# Fitting a nanobody to an acidic face of a bacterial toxin

How do you grip a surface that is both charged and greasy? This largely helical site on a bacterial toxin mixes glutamates and aspartates with aromatic and aliphatic side chains. Covering nonpolar surface is generally favorable, but any carboxylate buried along with it needs new partners to replace the water it loses.

The target sequence: MKEIELTPKAEEDLEAIWDYSFRQFGVVQADAYIGRIAAVFDVLAMHDIGTHRAELGEDICSLPVEQHMIYFVSSHSVVTIIRILSQSQDTARHEPWI

The starting nanobody: EVQLLESGGGLVQPGGSLRLSCAASGFTYSILLMSWVRQAPGKGPEWVSGILGMSGRTYYADSVKGRFTISRDNSKNTLYLQMNSLRAEDTAVYYCAREPNADGSQPPYYRGQGTLVTVSS

Predicted complex (target, then binder):
Amino acid sequence: MKEIELTPKAEEDLEAIWDYSFRQFGVVQADAYIGRIAAVFDVLAMHDIGTHRAELGEDICSLPVEQHMIYFVSSHSVVTIIRILSQSQDTARHEPWI
Amino acid sequence: EVQLLESGGGLVQPGGSLRLSCAASGFTYSILLMSWVRQAPGKGPEWVSGILGMSGRTYYADSVKGRFTISRDNSKNTLYLQMNSLRAEDTAVYYCAREPNADGSQPPYYRGQGTLVTVSS
């Protein structure tokens, strides 16, 4: 199966999601939500799924999870998680990518 | 393979201080959150404090805010809990824990054997 790598920005995104979830719902819910996102990383390692997002860059794909969207690039051996943004931020004209 | 080893517990009088340590080893991935969890006799586990791996941002249960301080030394892969103004209700076995992980490891939490803190006159 492919390996999962997270960019520093994606790790920051996860931390922000945990922090927000903690403030709104407490530690149990925050941990559970991060766990559900992380479980999707395992699916991405095992299956070629997701939506091609050429407007965001060559080879960029996305996949929704809960209230967020995972943005990633998949190679033969590695899935690189680039960003994890709220679905309200997912537009072709939202922001320059990166 | 993953090992967490708590130390620093003991007997202390009310108002006293202790510093707990958790030596972590066997990790090959970034740890999103490290936590302290305590369990008093006959009660369920209670989350005490957490620290995020990237930012170092810290979080506390209301019952310990202002009295406990979590910190981390990434160069030593060690987690600390400074406990001040201890009260009898702080008596418990304290565990360090790794919160849910993306690396596919066993149970939702890793934790060590625990270290006993007794606050008593």

Numbering runs sequentially along each chain, without an antibody scheme. All mutations are in the nanobody, whose binding loops are CDR1, CDR2 and CDR3, and toxin residues are always marked as the target's. Nothing here is measured: both the structures and the effects on binding come from a model.

## CDR2 and the neighboring loops

What happens with S55->R and R57->Y in CDR2, plus N101->S in CDR3?

Prediction: The combination is expected to hurt. Neither the starting design nor this variant has a reliable placement on the toxin, so contacts cannot explain the difference. The start remains the best design so far.

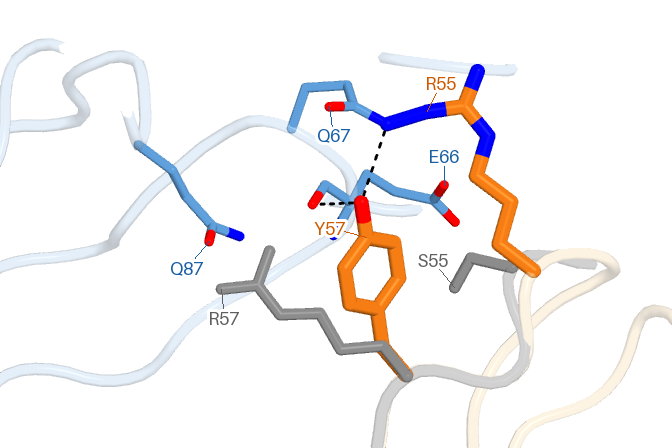
R57->Y and S55->R near target E66, Q67 and Q87, with the old binder laid onto the new pose; close-ups show old side chains in gray, new ones in orange and target residues in blue. The close-ups each come from a single predicted structure, whose polar contacts are dashed; the description keeps to bonds found in a majority of the models.

What about L52->S and M54->F in CDR2, with E99->D in CDR3?

Prediction: These are also expected to hurt, and are set aside. The binding position is still uncertain, leaving no dependable contacts to interpret.

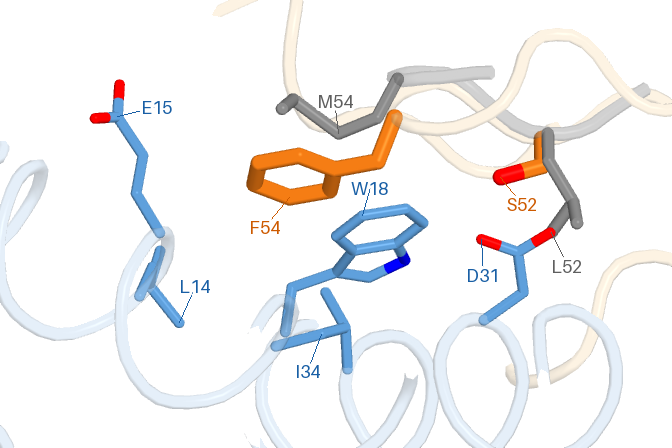
M54->F and L52->S with target L14, E15 and W18, the old binder laid onto the new pose.

What does G53->Y in CDR2 do alone?

Prediction: It is expected to help, and is carried forward. The nanobody now has a credible placement, although Y53 only brushes target E15. So light a touch explains little; replacing a flexible glycine may instead steady the loop.

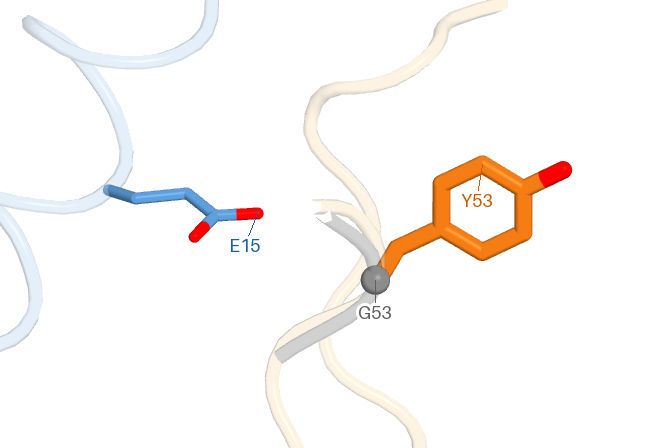
G53->Y beside target E15.

How does the design respond to L33->M in CDR1, with S105->N and Q106->E in CDR3?

Prediction: Together they are expected to help, and all three join Y53 in the best design so far. M33 rests against target W18, as the leucine does. N105 gives up the serine's faint contact with target G35 and A39, and position 106 has no lasting partner either way. The nanobody shifts, taking its P100 off target D31 and bringing its E99 near that same acidic residue. These contacts do not account for the gain, and no single mutation can claim it.

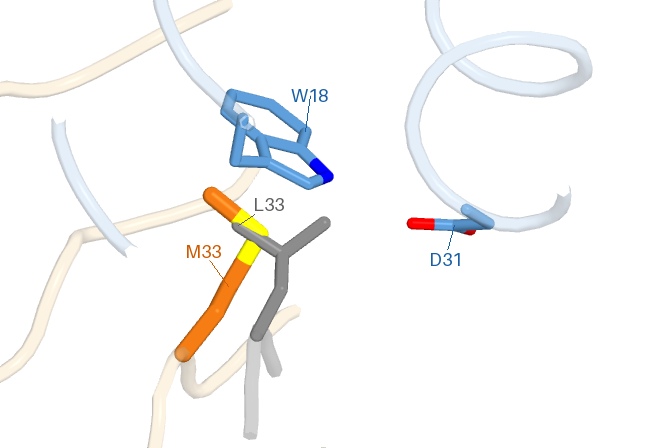
L33->M with target W18 and D31.

## Around the target's W18

What follows from L32->D in CDR1?

Prediction: This is expected to hurt badly. L32 nestles among target L14, E15, W18 and I34, and with aspartate the model can no longer place the nanobody reliably. A short, charged side chain probably suits this mostly nonpolar patch poorly.

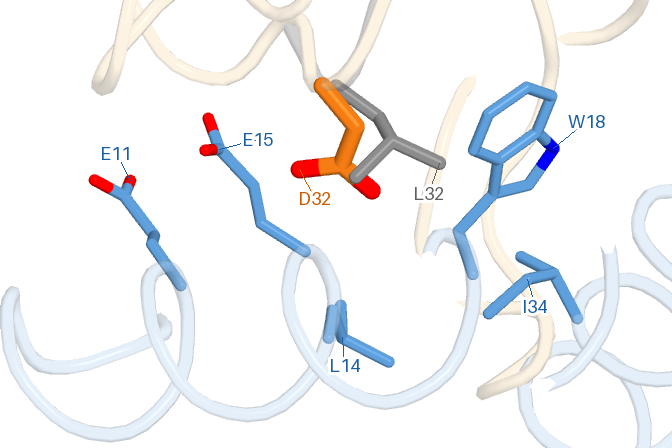
L32->D laid onto the earlier design's pose, among target E11, L14, E15, W18 and I34.

And the opposite charge, L32->K?

Prediction: Lysine, too, is expected to hurt a great deal. The leucine's packing again gives way to an uncertain placement. Since both charges fail, the likely problem is lost hydrophobic contact and the cost of burying a charge, even with glutamates nearby. L32 stays.

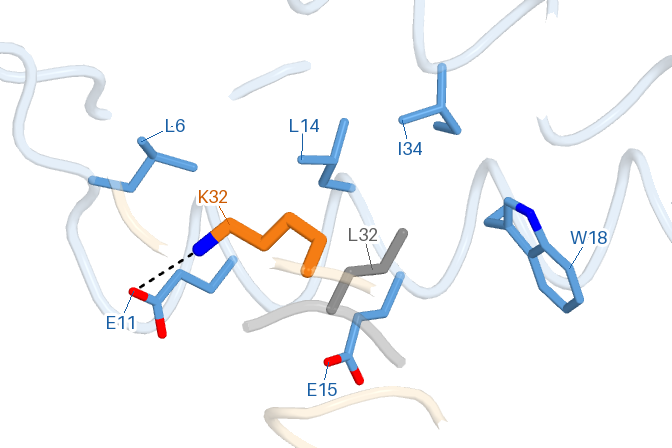
L32->K with target E11, L14, E15, W18 and I34.

How does L52->S in CDR2 fare by itself?

Prediction: It is expected to hurt severely, so leucine is retained. L52 lies against target E15 and W18, while the serine variant finds no convincing position. Serine is presumably too small and polar to cover the tryptophan ring and the glutamate's carbon stem.

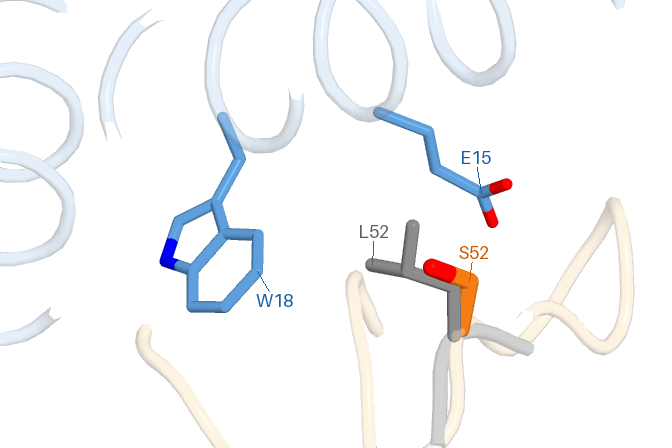
L52->S beside target E15 and W18.

## Along the target's first helix

What is the effect of M54->F alone in CDR2?

Prediction: The swap is expected to hurt greatly and is dropped. Both side chains pack against target E11 and E15, and position 54 keeps its backbone hydrogen bond to target E15. However, the nanobody moves, and neighboring Y53 loses its own backbone bond to that glutamate. A rigid ring may force an adjustment that flexible methionine avoids.

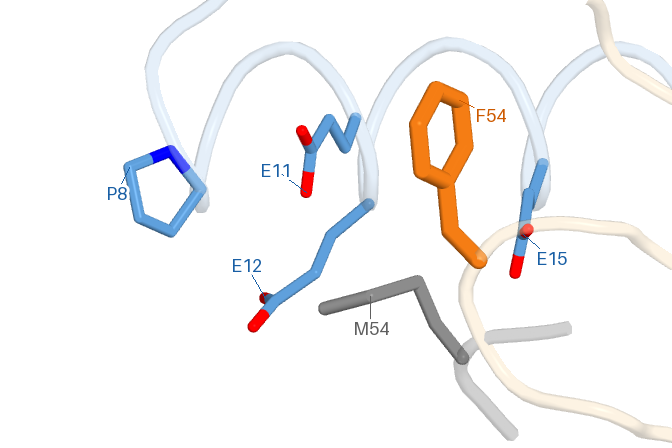
M54->F with target P8, E11, E12 and E15.

What does N101->R in CDR3 change?

Prediction: It is expected to make little difference, so N101 remains. The asparagine's packing against target L14 is replaced by glancing contact with target L6 and A38. Elsewhere, the binder's R57 is no longer close to the similarly charged target R23. Weaker packing and reduced repulsion may roughly cancel.

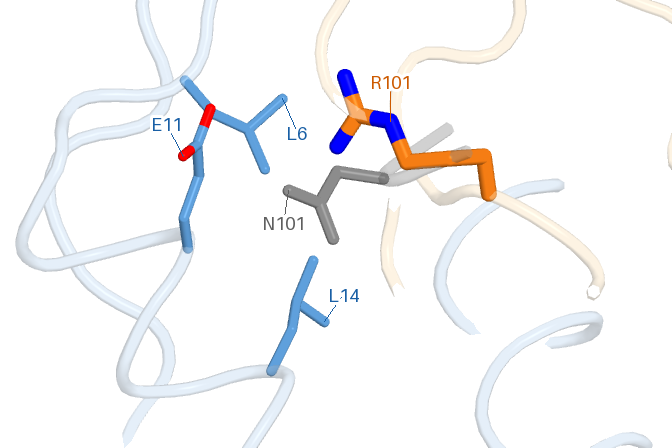
N101->R near target L6, E11 and L14.

What if M54->F comes with E99->D in CDR3?

Prediction: The pair is expected to hurt substantially, and neither is kept. The shorter D99 only grazes target D31, which might ease the repulsion felt by E99. But while F54 keeps the methionine's partners, the nanobody again shifts and Y53 loses its backbone bond to target E15, just as with M54->F alone.

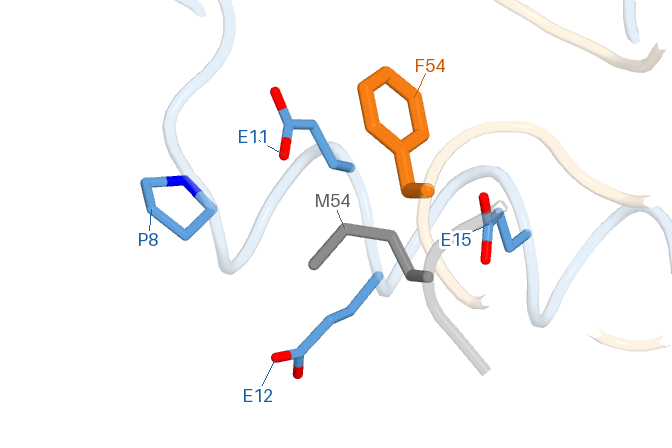
M54->F in the paired variant, with target P8, E11, E12 and E15.

## CDR3 and the wider interface

What comes of D103->Y and Y109->F, both in CDR3?

Prediction: They are expected to help a great deal, and both enter the best design so far. D103 merely skims target I4, whereas Y103 lies over target G35 and A38 and makes a backbone hydrogen bond to target D42. Glycine and alanine leave room on a helix for a ring, and removing an acid may suit this acidic face.

Other contacts appear as well: G104 makes a backbone bond to target D42, A102 meets target I4, and M54 reaches target P8. Position 109 has no steady contact before or after. The structure points toward Y103, but the two mutations are not tested separately.

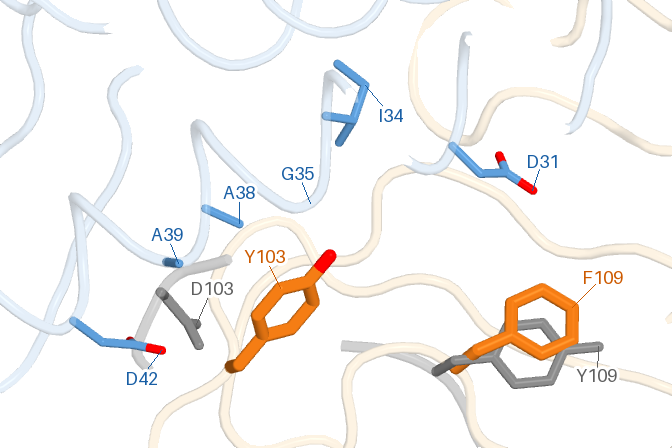
D103->Y and Y109->F with target G35, A38 and D42, the old binder laid onto the new pose.

How do Y29->F in CDR1, M54->F in CDR2 and G104->V in CDR3 fare together?

Prediction: This variant is expected to hurt badly and is discarded. Y29 has no stable partner to lose, but M54 packs along target P8, E11 and E15, and G104 bonds to target D42. After the mutations, the placement is unreliable. M54->F is a suspect from its earlier showing, though the others may contribute.

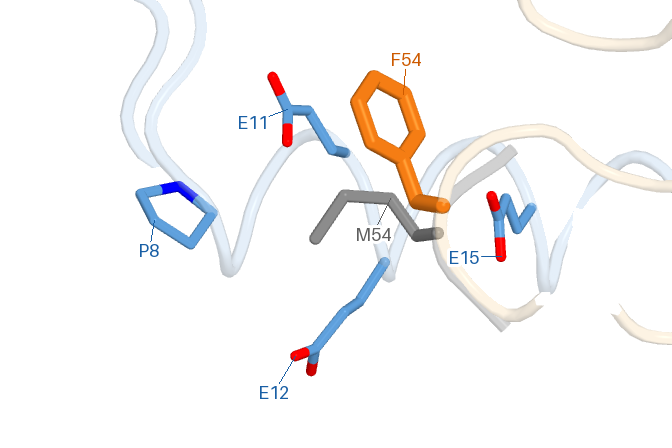
M54->F in the three-loop variant, with target P8, E11, E12 and E15.

What about M33->T in CDR1, with N101->D and Y103->R in CDR3?

Prediction: The trio is expected to hurt heavily, and none is adopted. T33 still meets target W18. D101 trades packing against target L6 and L14 for a slight touch on target A38, while R103 leaves the tyrosine's partners, target G35, A38 and D42, for target I4 and L6. As the nanobody shifts, M54 loses target P8 and A102 loses target I4. A disturbed CDR3 fit is a plausible cause.

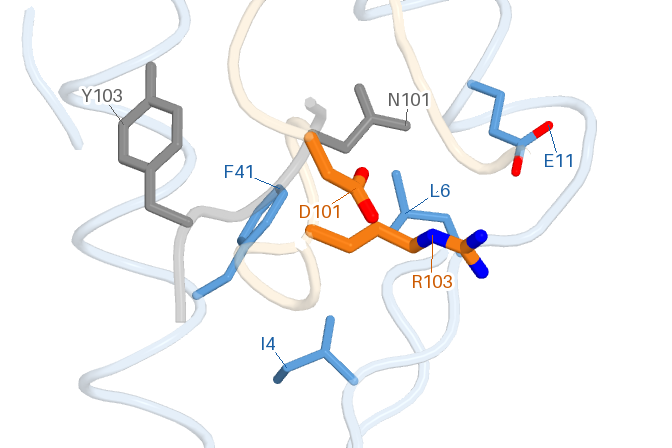
Y103->R and N101->D with target I4, L6, E11 and F41, the old binder laid onto the new pose.

What results from S30->I in CDR1, S55->K in CDR2 and G104->R in CDR3?

Prediction: Together these are expected to hurt severely, so the originals stay. S30 hydrogen-bonds to target E11, S55 to target E15 through both side chain and backbone, and G104 to target D42 through the backbone. The variant has no trustworthy placement. Added positive charge apparently cannot make up for replacing these small residues, although the blame cannot be divided among them.

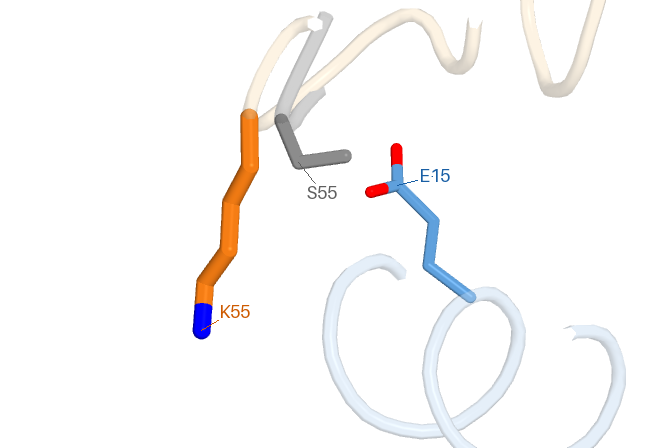
S55->K beside target E15.

## Charged neighbors at the target's D19 and D31

What happens with R57->E in CDR2 and E99->Y in CDR3?

Prediction: On balance the pair is expected to hurt, and is left behind. Y99 replaces an acid next to target D31 with packing and a hydrogen bond to it, which looks favorable. E57, however, has no lasting contact: it escapes the arginine's proximity to target R23 but forfeits the salt bridge to target D19. That loss may outweigh any gain at 99.

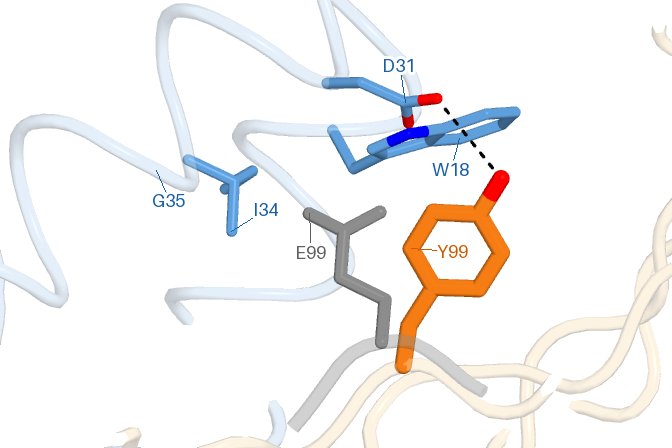
E99->Y with target W18, D31, I34 and G35.

## The CDR3 tip and its partner loops

How does M54->F in CDR2 combine with N101->F and Y103->D in CDR3?

Prediction: The set is expected to hurt greatly and is not kept. F101 finds nonpolar company in target L14, A38 and F41, where asparagine meets target L6 and L14. But D103 loses the tyrosine's packing and backbone bond, and only grazes target D42. F54 keeps target E15 while exchanging target P8 and E11 for E12. The hydrogen bonds from S30 to target E11 and from Y53 to target E15 also go. Any benefit from F101 seems swamped.

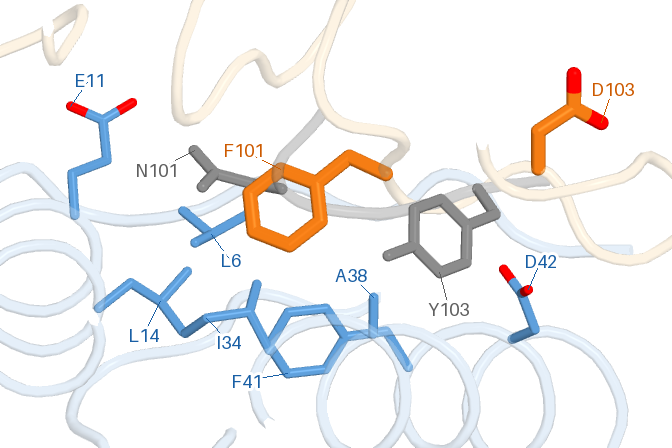
N101->F and Y103->D with target L6, L14, A38, F41 and D42.

What does G104->Y in CDR3 do on its own?

Prediction: It is expected to hurt badly, so glycine stays. The backbone bond to target D42 gives way to a marginal contact with target I4. The whole nanobody moves, pulling N101 off target L6 and L14, and L52 off target W18. The loop probably needs glycine's small size or unusual backbone freedom here.

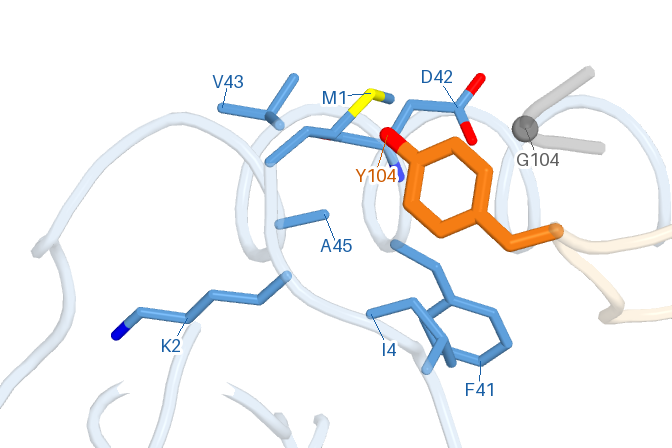
G104->Y near target I4, F41, D42 and V43.

What about S30->N and L32->F in CDR1, with Y103->I in CDR3?

Prediction: This combination is expected to hurt a great deal and is dropped. F32 retains the leucine's partners, target L14, E15, W18 and I34. N30 loses the hydrogen bond to target E11, however, and I103 holds none of the tyrosine's contacts. N101 also comes away from target L6 and L14, and A102 from target I4. The visible losses center on position 30 and CDR3, leaving the effect of F32 unresolved.

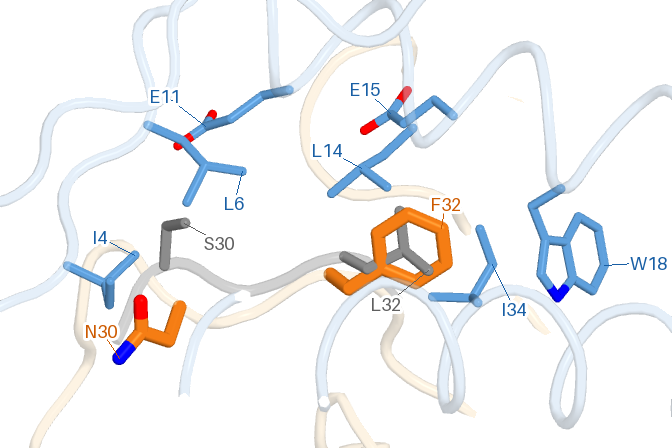
L32->F and S30->N with target E11, L14, E15, W18 and I34.

How does L32->D in CDR1 behave alongside G104->P in CDR3?

Prediction: The two are expected to hurt severely, and neither is adopted. With the leucine's hydrophobic patch and the glycine's bond to target D42 both disturbed, no reliable placement emerges. L32->D is damaging by itself, and proline, which is rigid and lacks a backbone NH, may add to the problem.

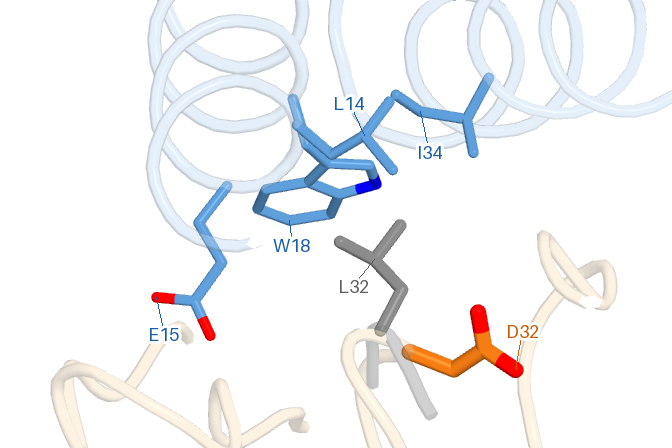
L32->D with target L14, E15, W18 and I34.

## What this target wants from a binder

The best design overall carries L33->M, G53->Y, D103->Y, S105->N, Q106->E and Y109->F. It is predicted to be a far better binder than the start, and its interface is modelled with confidence.

Its sequence: EVQLLESGGGLVQPGGSLRLSCAASGFTYSILMMSWVRQAPGKGPEWVSGILYMSGRTYYADSVKGRFTISRDNSKNTLYLQMNSLRAEDTAVYYCAREPNAYGNEPPFYRGQGTLVTVSS

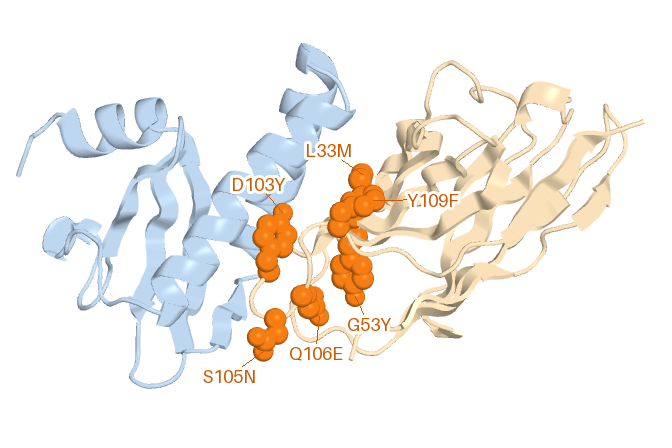
The final complex, with the target in pale blue, the binder in pale orange and side chains that differ from the start as orange spheres.

The predictions favor a hydrophobic center around target W18, covered by the binder's L32, M33, L52 and Y59. The evidence is clearest for the leucines: either charge at 32, or serine at 52, is expected to hurt greatly. Framework W47 extends the patch to target F22 and V27, though neither it nor Y59 is varied.

Around that center, the predictions favor well-placed polar partners for the target's acids. S30 serves target E11, S55 and the backbone at 53 to 55 serve target E15, and R57 and Y59 serve target D19. Position 54 does better with flexible methionine than with phenylalanine. In CDR3, the favored arrangement has N101 and A102 against nonpolar target residues, tyrosine at 103 over target G35 and A38, and glycine at 104, with backbone bonds to target D42.

The predictions argue against charging the hydrophobic center, adding bulk at 104 or relying on extra positive charge simply because the target is acidic. They also suggest keeping S30, S55, R57 and Y103, although that evidence comes only from combined mutations.